Interviewer: A lysine on one helix of our target, a bacterial DUF86 domain-containing protein, pairs with acidic side chains of the starting nanobody.

The target sequence is: MAVRSLIPPLSDIIEAIERIRAELRDVSIDEFAADWRRRWLVERGVEIVSEASRRLTDELKARHPEIPWQKVAGIGNVLRHDYESIAAPIMWKLAQADLPILERVCREELKAEEKSERRD

The nanobody sequence is: EVQLLESGGGEVQPGGSLRLSCAASGFTLSRNLMSWYRQAPGKQREWVSTIDPKGITNYAESVKGRFTISRDNAKNTLYLQMSSLRAEDTAVYYCARIGPFDLPDSDSDYEGVWGQGTLVTVKP

Structure prediction before any mutation:
Amino acid sequence: MAVRSLIPPLSDIIEAIERIRAELRDVSIDEFAADWRRRWLVERGVEIVSEASRRLTDELKARHPEIPWQKVAGIGNVLRHDYESIAAPIMWKLAQADLPILERVCREELKAEEKSERRD
Amino acid sequence: EVQLLESGGGEVQPGGSLRLSCAASGFTLSRNLMSWYRQAPGKQREWVSTIDPKGITNYAESVKGRFTISRDNAKNTLYLQMSSLRAEDTAVYYCARIGPFDLPDSDSDYEGVWGQGTLVTVKP
């Protein structure tokens, strides 16, 4: 059995975060809170991030202890519970402050994986 | 013992400036994601700004361009420089160590560290 590449899960995370950023471009928190369709799309993107993070290796995760990987793996399910006003401020902060941190980590690791695979 | 202590709040005229400070003890501030939150009377506590261990900053849209988060690692202190203040900025401001992906307002287990807050009043 071939060793599974980390490029697909890393790319999935990065792409989901980019799409969340696009959905929130020029959107106020009030507009976001009022738009249940946009909130559902962002929640789905966060679920993709959570699912893809579970496909990352423990070795990769150990290099980035600043990321609470168990919480990343579970956050999509937590947010699905309530689409009302309580969830919107949490989703907003997650998207604006937390996802960029994870994105940077994933981009660093993606560069390293792409470089390693080119050498092979 | 982990503690956060805010200071620098007060009364200010519209258009004025204030600098808030948050002294951290019991942990290394620069190794943590640090944030400012605020809570106006009768409103939910809302996120204002975050600085991560790499020094990358982010801001709520309502304060972008007017507020600057920073830190002094030698003093283990977080700052919020506020300028062009408006009446809607009136709130109790909280310094927080809220990790990435933590839930700040859940009724479940809440792992964040909060200061006691400092009041900023922008007089009309």

What surrounds that lysine?

Designer: Numbering each chain sequentially, it is target K71, and its partners are D102 and E111 in the binder's CDR3 loop. Nearby, binder F101 rests among target P68, V72, L94 and L102. All these structures are computer models, and the binding outcomes are predicted from them rather than measured.

Interviewer: How does L33Y, in CDR1, alter the way the binder recognises the target?

Designer: Predicted recognition improves greatly, and this variant becomes the reference, our best design so far. Tyrosine lies against target I101, as leucine does. The framework gains contacts with target I29, D30 and P89, while binder K54 escapes the like charge of target R104. The larger ring may therefore help by changing how the binder sits.

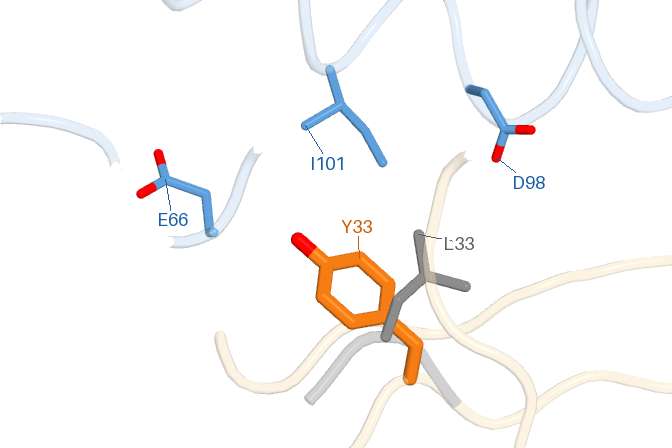
L33Y is shown near target E66, D98 and I101, with the old side chain gray, the new one orange and target residues blue. Throughout, dashed lines are the polar contacts of just the one model drawn; only those that persist from model to model count as bonds in the text.

Interviewer: I need a binder at least as good as the reference. Does P100T, in CDR3, clear that bar?

Designer: No, it is predicted to fall far short. Threonine presses against target P68 and D98, which proline only grazes, so the contacts don't explain the loss. Proline's rigid ring may be holding the loop in shape.

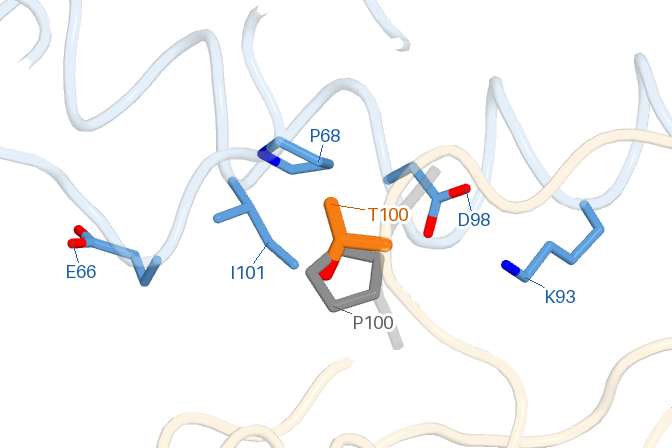
P100T is shown with target E66, P68, K93, D98 and I101.

Interviewer: In which direction does Y110M push binding?

Designer: Upward in the prediction, so the methionine is carried forward. Neither side chain at this CDR3 position keeps a contact with the target, which leaves the gain unexplained.

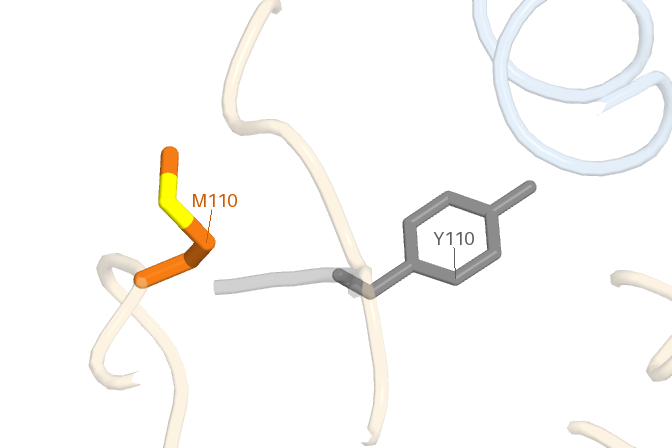
Y110M is shown with the old binder laid onto the new pose and no target residue close enough to draw.

Interviewer: What does G99L, also in CDR3, do to recognition?

Designer: Modelled recognition worsens. Glycine's backbone hydrogen bond to target K93 disappears, and leucine only brushes target K71 and K93. New contacts elsewhere, including a salt bridge from binder K54 to target E66, apparently don't compensate.

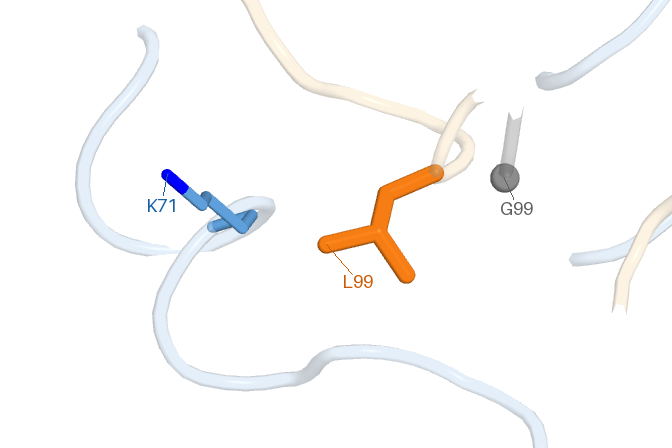
G99L is shown beside target K71.

Interviewer: Does D102Y hold up against the reference?

Designer: No, its predicted binding is far weaker. Aspartate makes a salt bridge with target K71 and a backbone hydrogen bond to target K93. Tyrosine, bulky and uncharged, loses both and scarcely reaches target D98. Binder G99 also loses its bond to target K93.

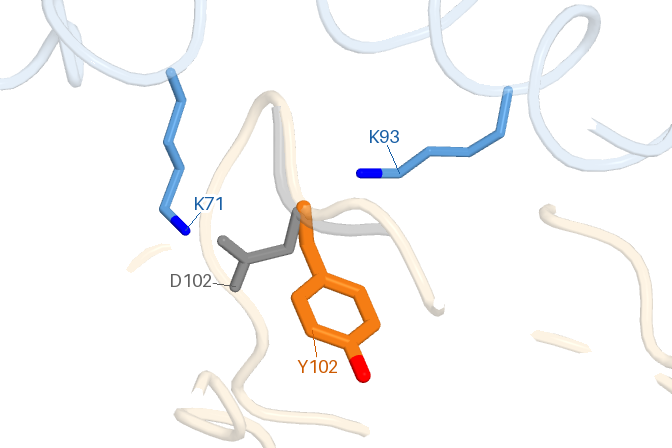
D102Y is shown with target K71 and K93.

Interviewer: Which way does D102N move binding?

Designer: Sharply downward, by prediction. Asparagine makes neither of aspartate's bonds and merely skims target K93, while the framework lets go of target I29, D30 and P89. Asparagine is about the size of aspartate, so the two replacements together suggest that the negative charge matters.

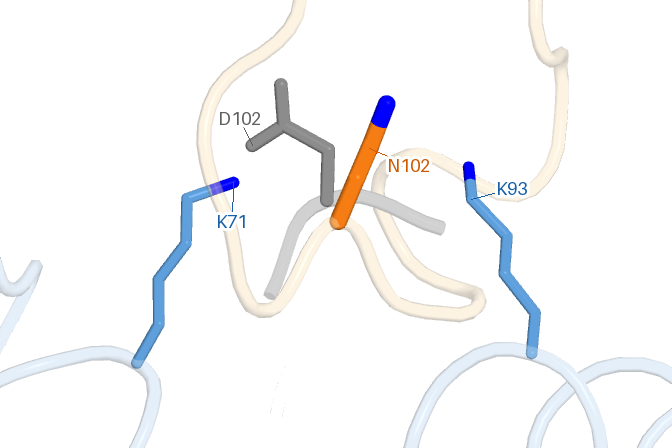
D102N is shown with target K71 and K93.

Interviewer: How does G99I change recognition?

Designer: It is predicted to worsen, so glycine stays. Isoleucine leans on target K71 but, like leucine, gives up the backbone bond to target K93. That bond may need a close approach or a backbone conformation that comes easily only to glycine.

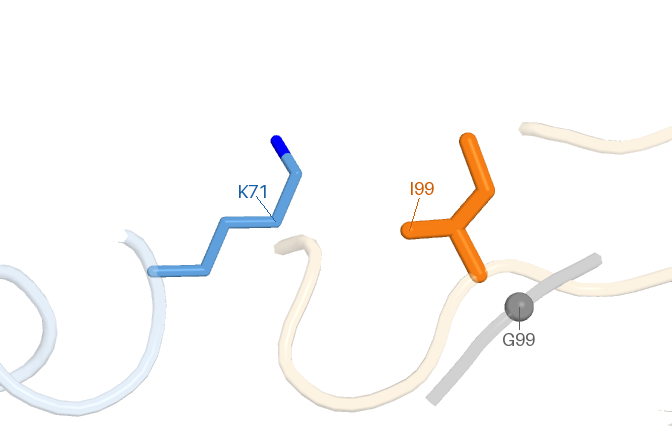
G99I is shown beside target K71.

Interviewer: Is the E111P variant at least as good as the reference?

Designer: Yes, it is predicted to surpass it, and becomes the new reference. Glutamate's salt bridge to target K71 goes, and proline makes no lasting contact. The binder shifts, however: its Y33 meets target K93 and A97, its W47 meets target A87, and its framework leaves target I29 and D30. Proline may restrict CDR3 to a shape that suits this placement.

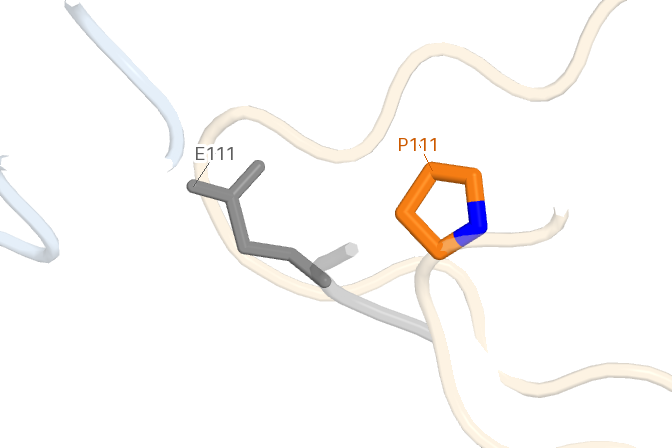
E111P is shown with the old binder laid onto the new pose and no target residue within drawing range.

Interviewer: Where does S106T, in CDR3, take binding?

Designer: Nowhere; predicted binding stays about level, and serine remains. Serine hydrogen bonds to target D82 and has a backbone bond to target S85, whereas threonine only grazes both. Those bonds seem to add little overall, perhaps because water can replace them.

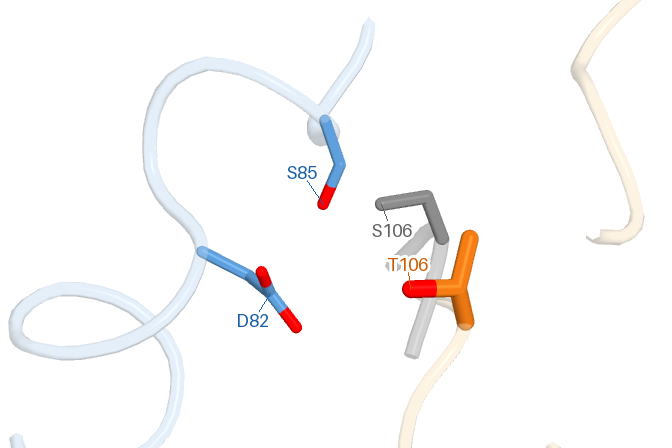
S106T is shown with target D82 and S85.

Interviewer: How does D109F affect recognition?

Designer: Computed recognition is essentially unchanged, so the reference stands. This CDR3 aspartate only just reaches target V78, and phenylalanine finds no stable partner, so its ring has little chance to contribute.

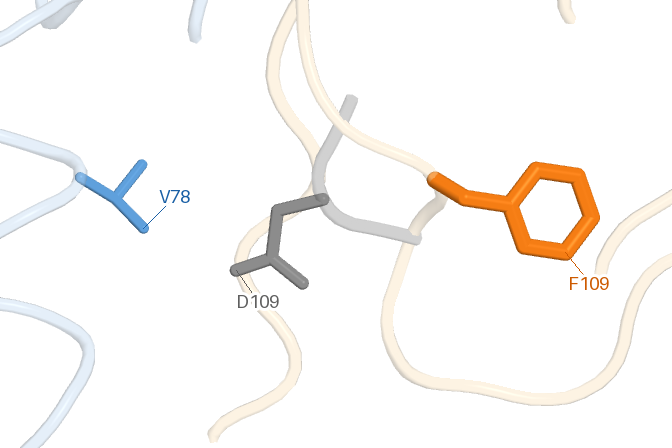
D109F is shown near target V78.

Interviewer: Does L103I meet the standard of the reference?

Designer: No, it falls short in the prediction. This CDR3 leucine nestles among target I75, L79, I86, M91 and L94. Isoleucine keeps target I86 and L94 and adds V78, but loses the rest. Both are hydrophobic, so shape is the likely cause: isoleucine branches nearer the backbone and seems to fill the patch less well.

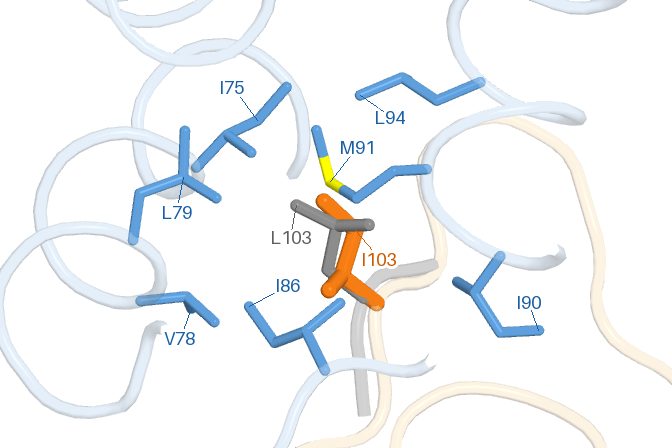
L103I is shown among target I75, V78, L79, I86, I90, M91 and L94.

Interviewer: In which direction does I98M, early in CDR3, send binding?

Designer: Steeply downward, according to the model. Isoleucine sits against target I90 and makes a backbone hydrogen bond to target K93. Methionine loses both and simply rests on that lysine. Its flexible chain may brace the loop less well.

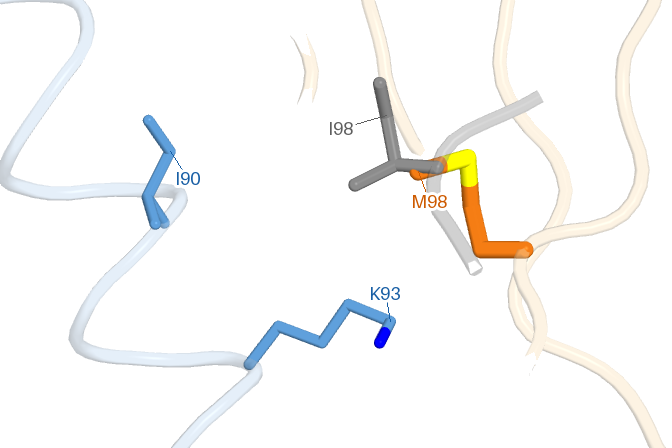
I98M is shown with target I90 and K93.

Interviewer: What happens to recognition with D109L?

Designer: It is predicted to stay much the same, and aspartate is kept. Leucine gives up the faint touch on target V78 and gains nothing steady. As with phenylalanine, extra hydrophobic surface seems to have nothing to cover here.

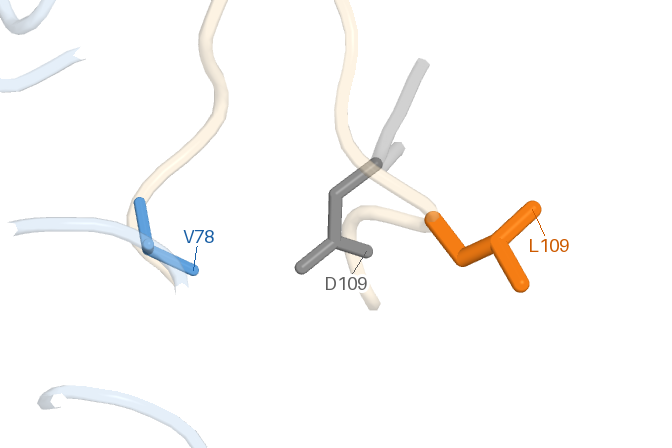
D109L is shown near target V78.

Interviewer: Does I98W clear the bar the reference sets?

Designer: No, it is expected to miss by a wide margin. Tryptophan covers target P89, I90 and K93, but the backbone bond to that lysine goes, and binder L103 loses target M91. Methionine forfeits the same bond, which suggests that isoleucine's compact shape positions the backbone in a way extra bulk can't make up for.

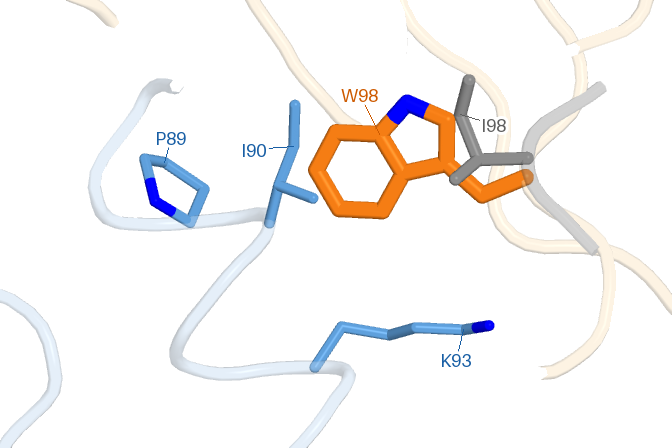
I98W is shown with target P89, I90 and K93.

Interviewer: Which way does Y33Q push binding?

Designer: Neither way to speak of in the prediction, so tyrosine stays. Its packing against target K93 and A97 gives way to a glutamine hydrogen bond with that lysine. The binder shifts, trading framework contacts at target A87 and P89 for others at I29, D30 and K93. The exchanges may roughly cancel.

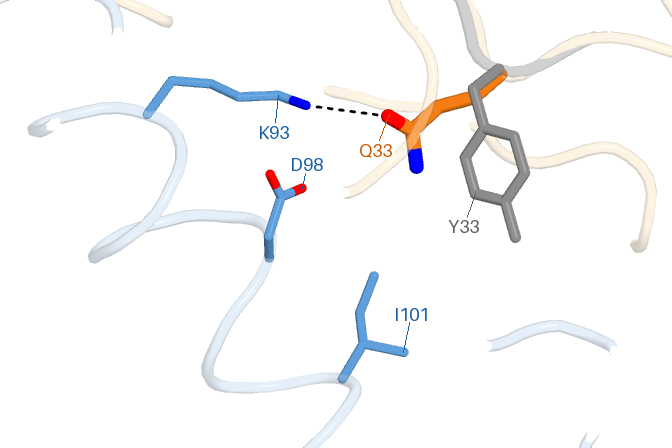
Y33Q is shown with target K93, D98 and I101, the old binder laid onto the new pose.

Interviewer: How does P104L, in CDR3, alter recognition?

Designer: Predicted recognition becomes far worse. Proline lightly touches target I86 and I90, while leucine skims a wider area without settling anywhere. The binder moves, and its Y33 loses target K93 and A97. This proline probably serves more to shape the loop than to touch the target.

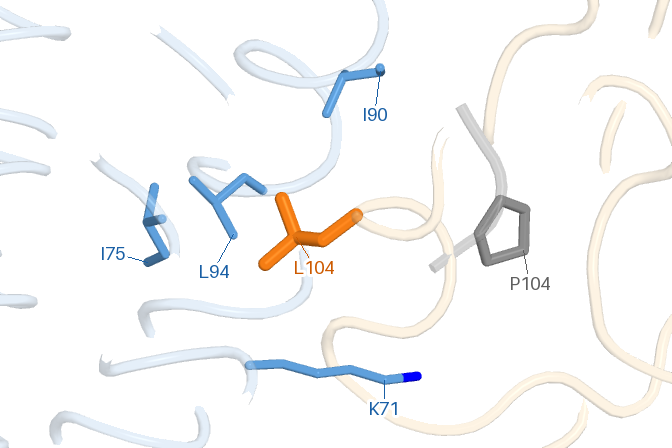
P104L is shown with target K71, I75, I90 and L94, the old binder laid onto the new pose.

Interviewer: Can S35W, in CDR1, keep up with the reference?

Designer: Yes, it is predicted to roughly match it, though it isn't carried forward. Serine hardly reaches target I90, whereas tryptophan lies across target P89, I90 and K93. But the binder shifts, its W47 leaving target A87 and its F101 leaving target L99, which may offset the added packing.

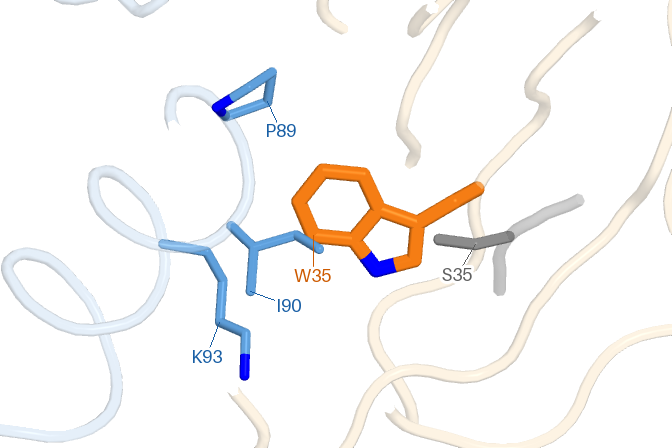
S35W is shown with target P89, I90 and K93.

Interviewer: In which direction does M110Y move binding?

Designer: Upward in the model, making this the reference. Methionine has no steady contact and tyrosine only grazes target V78, but binder L103 gains target I90 and binder S106 gains a backbone bond to target D82. This reverses the earlier favorable Y110M, so the preference here appears to depend on context, plausibly the intervening E111P.

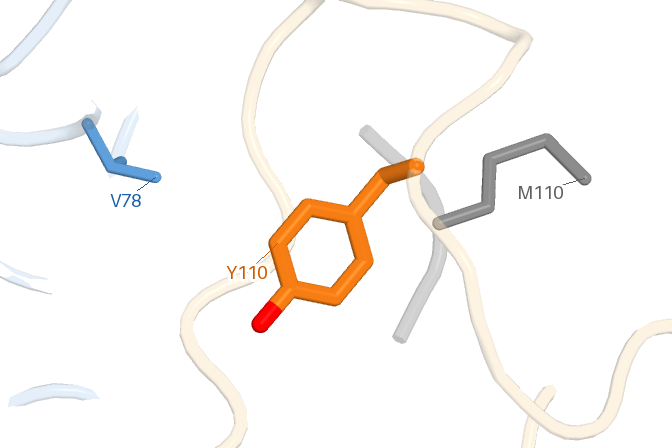
M110Y is shown near target V78.

Interviewer: Which variant is best overall?

Designer: L33Y/E111P, with position 110 back at tyrosine. It is predicted to bind far better than the start, and its interface is modelled with confidence.

Its sequence is: EVQLLESGGGEVQPGGSLRLSCAASGFTLSRNYMSWYRQAPGKQREWVSTIDPKGITNYAESVKGRFTISRDNAKNTLYLQMSSLRAEDTAVYYCARIGPFDLPDSDSDYPGVWGQGTLVTVKP

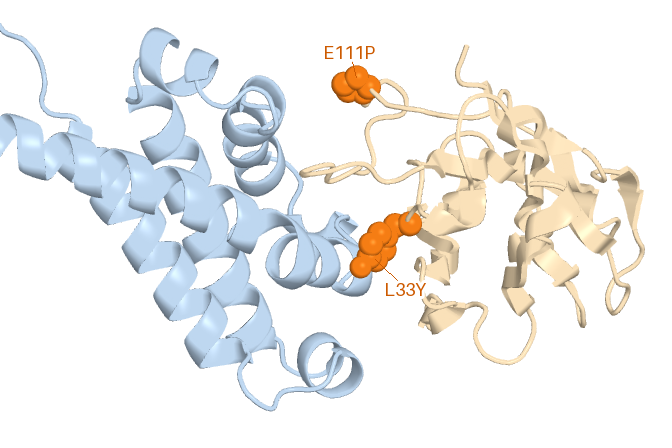
The whole final complex is shown with the target pale blue, the binder pale orange and the L33Y/E111P side chains as orange spheres.

Interviewer: So what does this target want from a binder?

Designer: The predictions favor a CDR3 that lays well-fitted hydrophobic side chains against the target's helices. Binder F101, which no variant changes, covers target P68, V72, I75, L94 and L102. Leucine is preferred to isoleucine at binder 103, and compact I98 suits target I90. Beside them, the models favor a negative charge at binder 102 for target K71, glycine at binder 99 for the backbone bond to target K93, and prolines at binder 100, 104 and 111, probably for loop shape. At binder 33, tyrosine beats leucine, and glutamine does about as well as tyrosine.

The predictions argue against neutralising binder D102, replacing P100 or P104, or putting longer or bulkier side chains at 98 or 99. Added hydrophobic bulk at binder 35 or 109 brings no expected gain.